Nanobody edits against a polymerase beta nucleotidyltransferase domain

The starting design is a 119-residue nanobody, modelled against a largely helical patch of a polymerase beta nucleotidyltransferase domain-containing protein from Gammaproteobacteria. All structures and outcomes here come from computation, not from an assay.

Target sequence: MDIEEAATIVAKWAEQKKEISKVQFFGSRVKGTHTSESDLDVAIELVSNLDESGGLSIWMRSSDLWTEELNALLPCDVQAEWDDGENTDIINSGLLEARMLVYEKI

Starting nanobody: QVQLVESGGGLVQAGGSLRLSCGASGTIDSFSVMGWYRQASGKQRELVASITSEGYTKYADSVKGRFTISRDNAKNTVYLQMNSLKPEDTAVYYCKAMDFFTDDSAVYWGQGTQVTVSS

Numbering is sequential along each chain and follows no antibody scheme. In the binder's CDR3, F100 rests on target W13, E69 and L73, F101 rests on target K12, W13 and L73, and S105 hydrogen bonds to target K17 and E69. In CDR2, T52 meets target L73 and E54 meets target I9, while Y56 and K58 both lie against target P75. Binder Y56 also hydrogen bonds to target E5, and K58 to the backbone of target N71 and L74. CDR1 contributes V33, against target A72 and L73. Each mutant is made from and compared with the parent sequence, meaning the best design so far.

If the binder takes on F101E and D104Y, its engagement with the target will likely be severely impaired. The model cannot place this mutant with confidence. Binder D104 has no stable contact to lose, whereas F101 covers target W13 and L73. A carboxylate on that greasy surface is the likelier problem, though the edits are not separated.

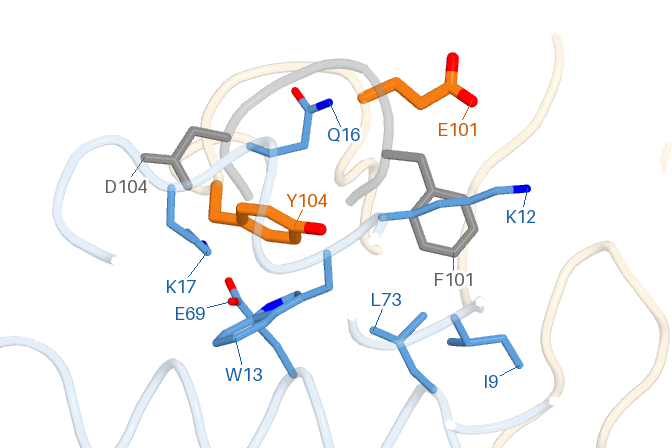
F101E and D104Y near target K12, W13, K17 and L73, with old side chains in gray, new ones in orange and target residues in blue. These views use one predicted model apiece and draw its polar contacts as dashes; the text follows the consensus of the predictions, so the two can differ.

F101I, when placed in the parent sequence, shifts predicted binding sharply for the worse. Again there is no reliable pose. Isoleucine keeps the position hydrophobic, so the site beside target K12, W13 and L73 seems to need the reach or flat face of the ring as well.

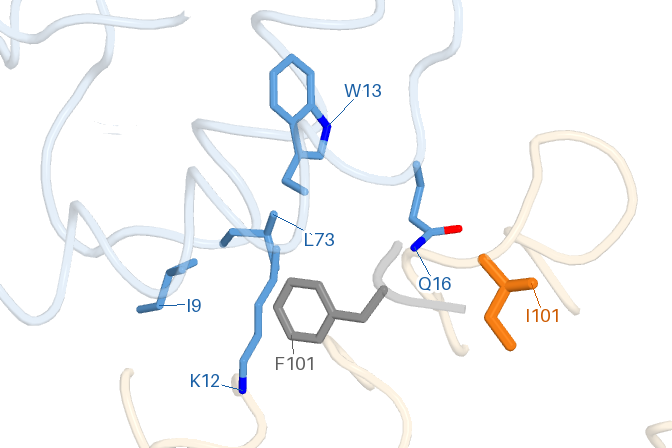
F101I laid onto the parent's pose, near target I9, K12, W13 and L73.

On the matter of T102L, predicted binding suffers. Binder T102 only grazes target Q16, and leucine finds no lasting partner. Elsewhere, binder E54 loses target I9. The added hydrophobic bulk apparently has nothing to cover.

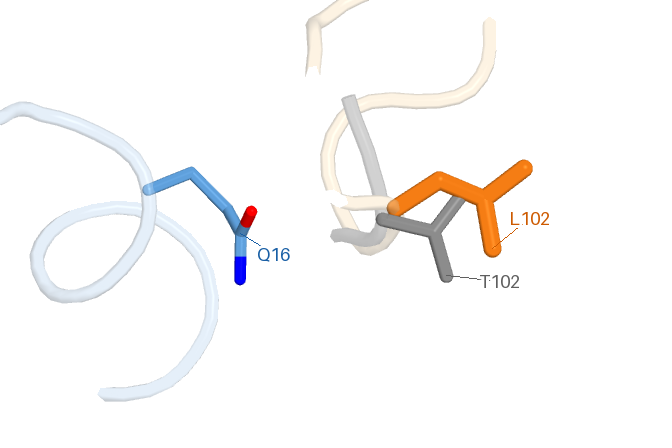
T102L beside target Q16.

With E54R, engagement will likely be greatly impaired. Binder E54 lies against target I9, but the arginine mutant has no dependable pose. A positive charge might seem suited to nearby target E5, yet target K12 is also in the area and could repel it.

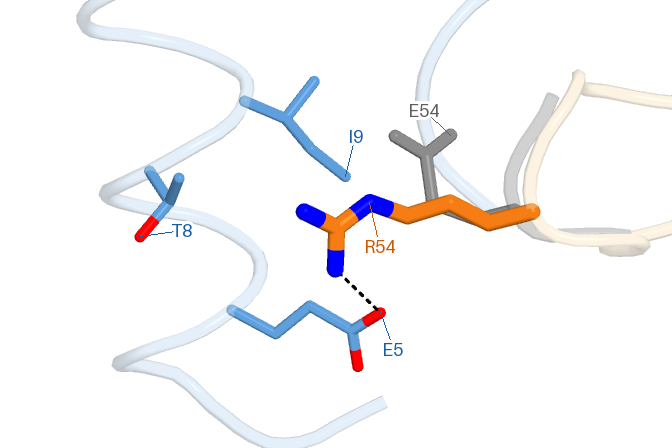
E54R near target E5, T8 and I9.

F100W and D103N together shift predicted binding heavily in the unfavorable direction. The complex no longer models convincingly. Binder F100 fits among target W13, E69 and L73, while D103 just brushes target Q16. Tryptophan may be too large, but the asparagine could share the blame.

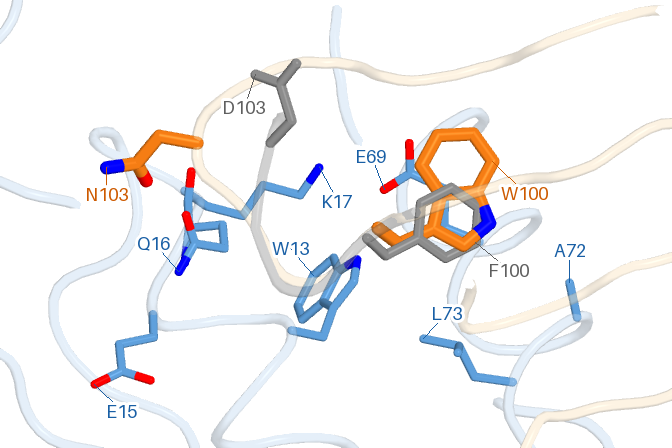
F100W and D103N laid onto the parent's pose, near target W13, Q16, E69 and L73.

As for E54Y, predicted binding improves. Tyrosine keeps the contact with target I9 and adds target E5. Binder F101 now reaches I9 too, although S105 gives up its hydrogen bond to target E69. A neutral ring plausibly covers isoleucine better than a carboxylate does, and avoids a like charge near E5. This mutant becomes the parent sequence.

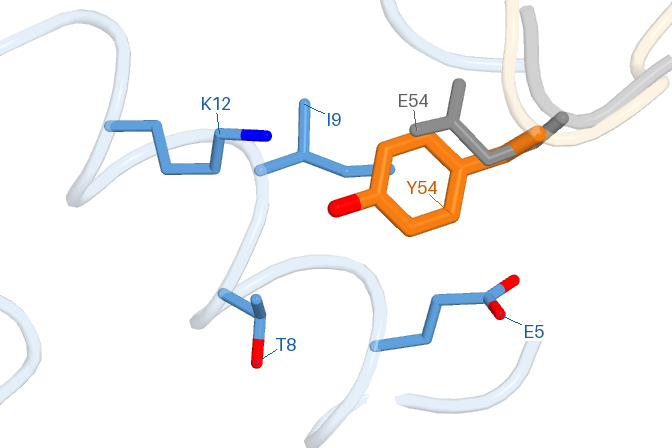
E54Y near target E5, T8, I9 and K12.

If the binder takes on Y54E and D104E, its engagement will likely be impaired. The previous changes reverse: binder position 54 loses target E5, F101 loses target I9, and S105 regains its bond to target E69. Neither acid at binder position 104 holds a contact, which points to the missing tyrosine as the cause.

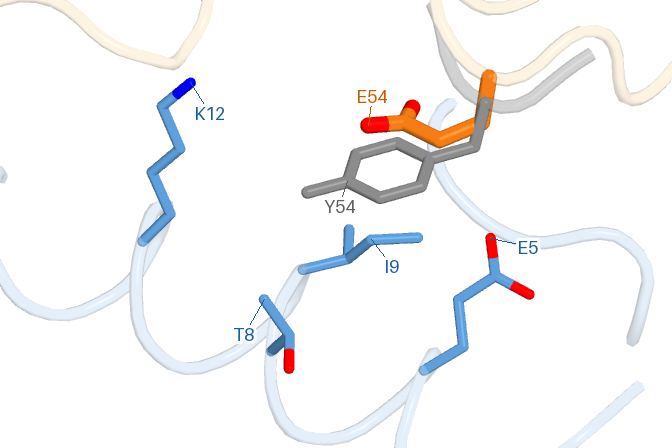
Y54E near target E5, T8, I9 and K12.

Y54D and D103E, placed in the parent sequence, shift predicted binding steeply downward. No trustworthy pose remains. In the parent, Y54 covers target E5 and I9, and the backbone of D103 hydrogen bonds to target Q16. A short acid seems a poor substitute for the ring, though it is not tested alone.

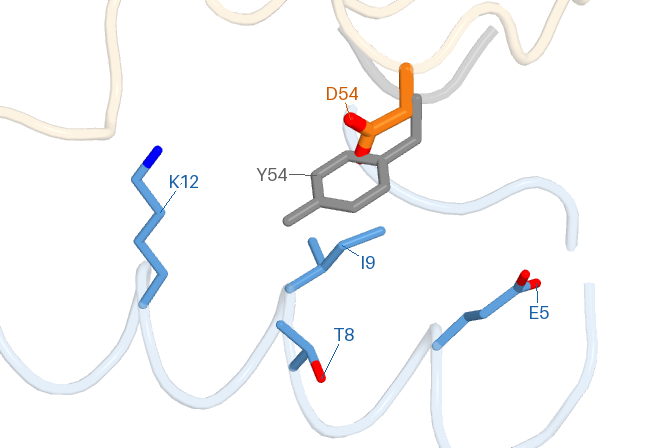
Y54D near target E5, T8, I9 and K12.

For T52Y with Y54D, predicted binding suffers badly. The binder's placement is again uncertain. Besides removing the ring from target I9, this mutant puts a bulky residue where the small binder T52 meets target L73. Crowding is possible, but Y54D could account for the loss by itself.

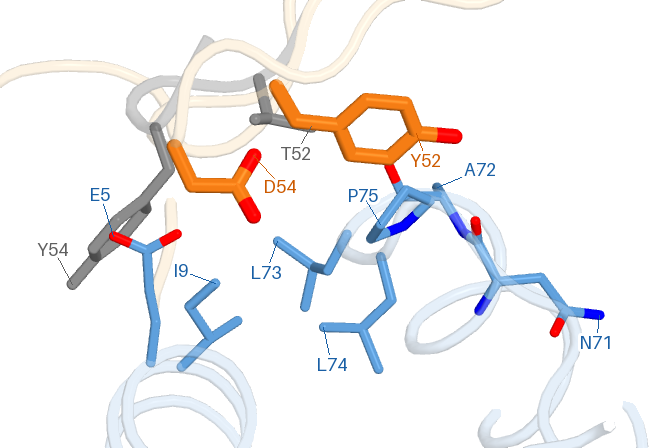
T52Y and Y54D laid onto the parent's pose, near target E5, I9, A72 and L73.

Given F100K and T102H, engagement will likely be much weaker. The model settles on no clear pose. Binder F100 lies on target E69 and L73, and T102 is marginal to target Q16. Lysine could in principle pair with E69, but may cost too much nonpolar cover on L73. The histidine's share is unknown.

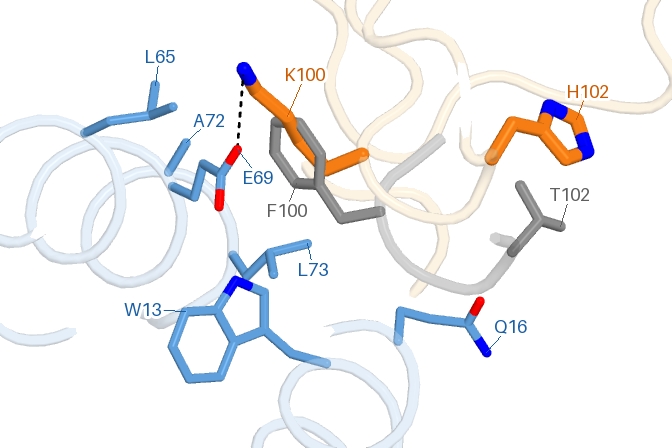
F100K and T102H near target W13, Q16, E69 and L73.

F100Y and F101D move predicted binding far in the unfavorable direction. This mutant also lacks a credible pose. Binder position 100 gains only a hydroxyl, while position 101 trades a ring touching target I9, K12, W13 and L73 for a small acid. The latter is the stronger suspect, in line with the mutant containing F101E.

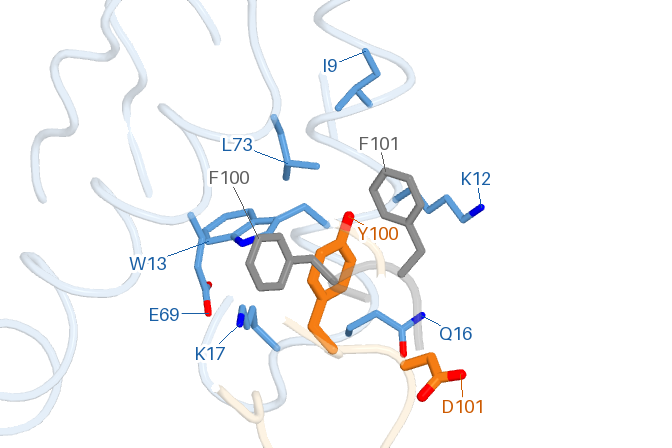
F100Y and F101D near target I9, K12, W13, E69 and L73.

On the matter of S105Y, predicted binding suffers greatly. Tyrosine keeps the serine's hydrogen bond to target K17 and also packs against that lysine. These contacts do not explain the drop, and they show that touching more of the target need not help.

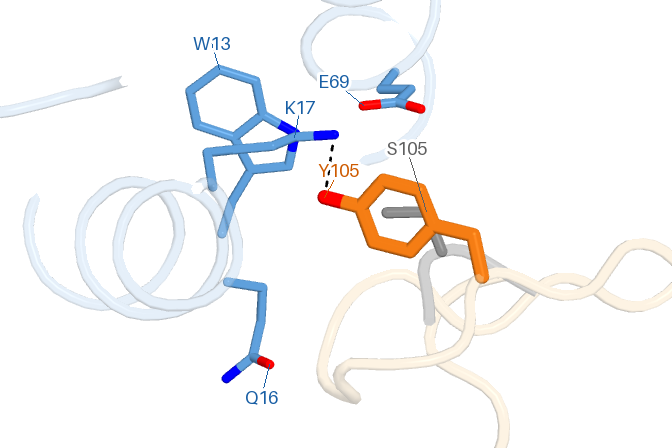
S105Y near target W13, Q16, K17 and E69.

If the binder takes on F100L and D103E, its engagement will likely be enhanced. Leucine meets target E69 and L73 just as phenylalanine does. Binder position 103 exchanges its backbone bond to target Q16 for packing and a salt bridge with target K18, presumably thanks to glutamate's extra length. Binder S105 also recovers its bond to target E69. Either edit may be responsible, and both pass into the parent sequence.

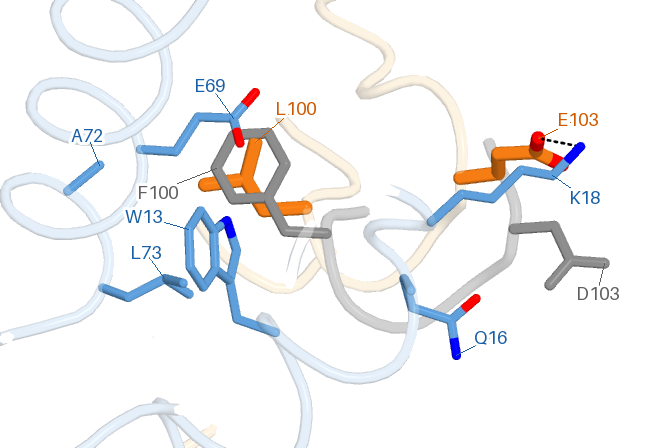
F100L and D103E near target W13, K18, E69 and L73.

Y54E and L100F, when placed in this parent sequence, shift predicted binding unfavorably. Binder position 100 keeps the same partners, while position 54 holds target I9 but loses target E5. That fits the earlier preference for tyrosine, and leaves open whether leucine itself beats phenylalanine.

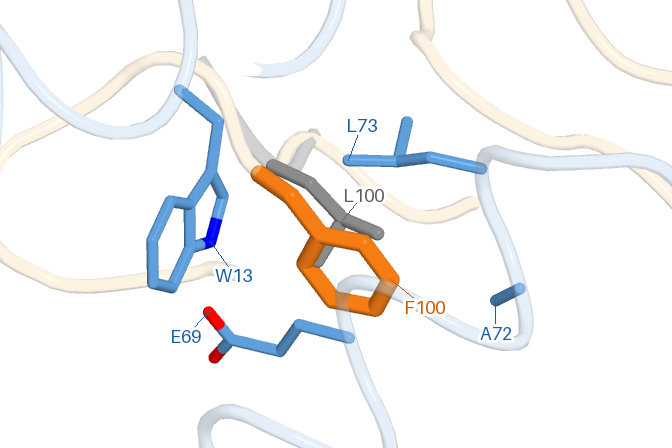
L100F near target W13, E69, A72 and L73.

In the case of T52G with F101I, predicted binding suffers severely. The binder changes its seating. Its glycine leaves target L73 and only skims A72, while its isoleucine keeps target K12, W13 and L73 but misses I9. Binder Y54 and Y56 both lose target E5. F101I is damaging alone in the starting design, so the glycine's cost is unclear.

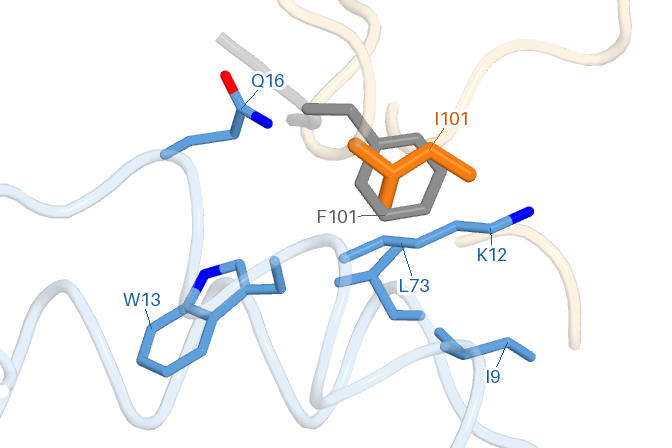
F101I near target I9, K12, W13 and L73.

With E103R and D104P, engagement will likely be enhanced. The salt bridge to target K18 goes, and arginine instead lies along target Q16 and hydrogen bonds to the backbone of target E15 and Q16, despite the like charge of target K105 nearby. Carbonyls at the end of a helix are natural partners for arginine. Proline makes no lasting contact but may stiffen CDR3. Binder Y54 gains packing and a hydrogen bond to the backbone at target L73, while Y54 and Y56 stop packing on target E5. The edits cannot be credited separately, and both join the parent sequence.

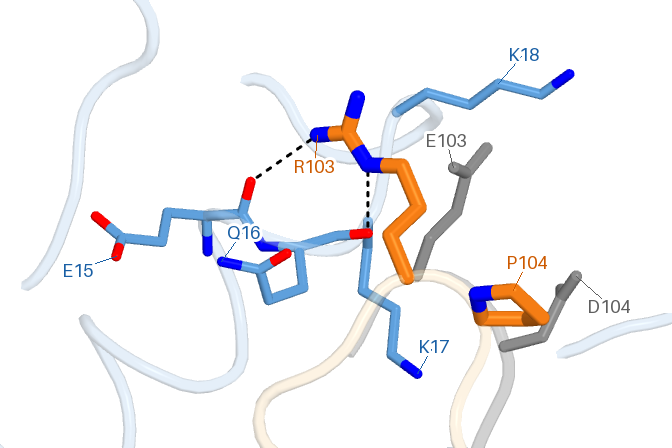
E103R and D104P near target E15, Q16, K17 and K18.

V33T and Y56T leave predicted binding about where it was. Binder T33 stays on target A72 and adds a hydrogen bond to its backbone, while T56 keeps target P75 but loses the bond to target E5. Binder Y54 trades packing on target L73 for target M1, and binder M98 reaches A72. Gains and losses may cancel, and the parent sequence stays.

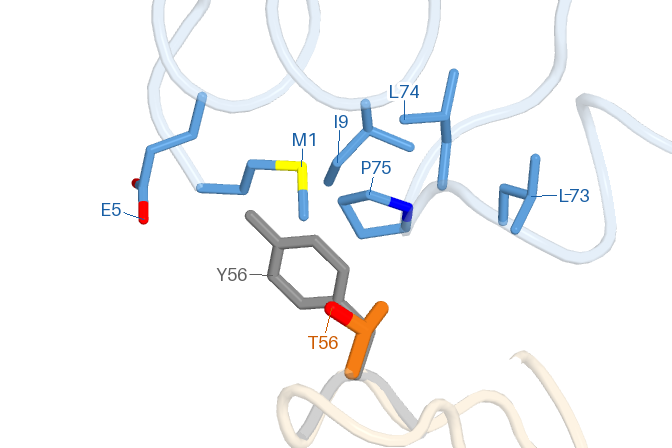
Y56T near target M1, E5 and P75.

As for K58I with T102L, predicted binding suffers heavily. No convincing pose is found. Isoleucine cannot supply the hydrogen bonds that binder K58 gives to the backbone of target N71 and L74. T102L, which replaces a faint contact with target Q16, costs less on its own in the starting design, suggesting that the lysine matters.

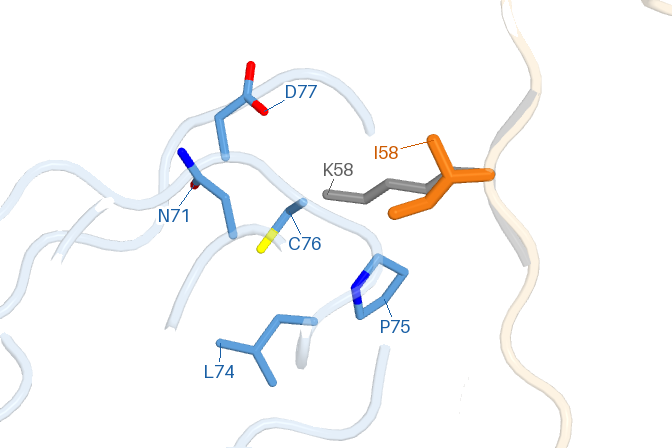
K58I laid onto the parent's pose, near target N71, L74 and P75.

If the binder takes on Y56E and F101L, its engagement will likely be impaired. Glutamate touches target M1 and P75 but loses the bond to target E5, a fellow acid. Leucine keeps target K12, W13 and L73 and adds a bond from its backbone to target Q16, but misses I9. Binder Y54 trades packing on L73 for M1, and R103 loses its bonds to the target E15 and Q16 backbone, bonding to Q16 through its own backbone instead. Either edit could drive the decline.

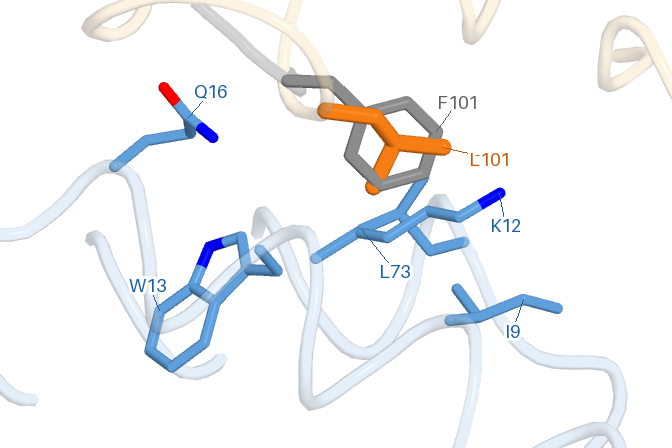
F101L near target I9, K12, W13, Q16 and L73.

The best design overall carries E54Y, F100L, D103R and D104P relative to the start. It is predicted to bind far better, with a confidently modelled interface.

Final nanobody: QVQLVESGGGLVQAGGSLRLSCGASGTIDSFSVMGWYRQASGKQRELVASITSYGYTKYADSVKGRFTISRDNAKNTVYLQMNSLKPEDTAVYYCKAMDLFTRPSAVYWGQGTQVTVSS

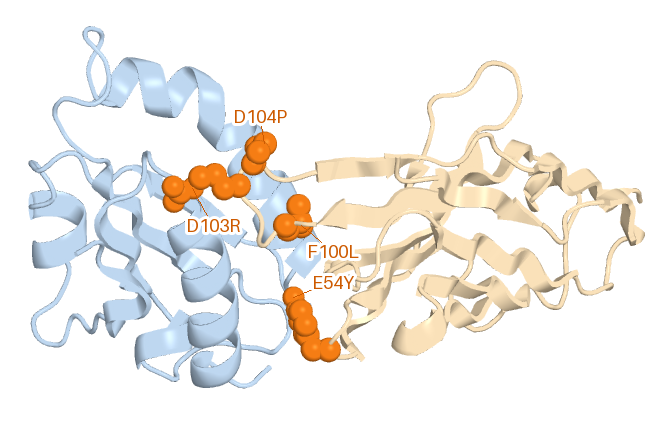
The whole final complex, with the target in pale blue, the binder in pale orange and side chains that differ from the start as orange spheres.

The predictions favor a binder that covers the nonpolar patch of target I9, W13 and L73. That means phenylalanine at binder position 101, tyrosine at 54, and leucine or possibly phenylalanine at 100, with T52 alongside L73. Around this core they favor side chains that hydrogen bond to the target backbone: K58 to N71 and L74, and R103 to E15 and Q16, the latter tested only with P104. A small serine at binder position 105 suits target K17 and E69. Binder positions 33 and 56 look more forgiving, accepting threonine as a pair.

The predictions argue against charge at binder position 54, isoleucine at 101, leucine at 102 and tyrosine at 105. On the weaker evidence of paired edits, they also disfavor acids or leucine at 101, tryptophan or lysine at 100, and giving up the lysine at 58.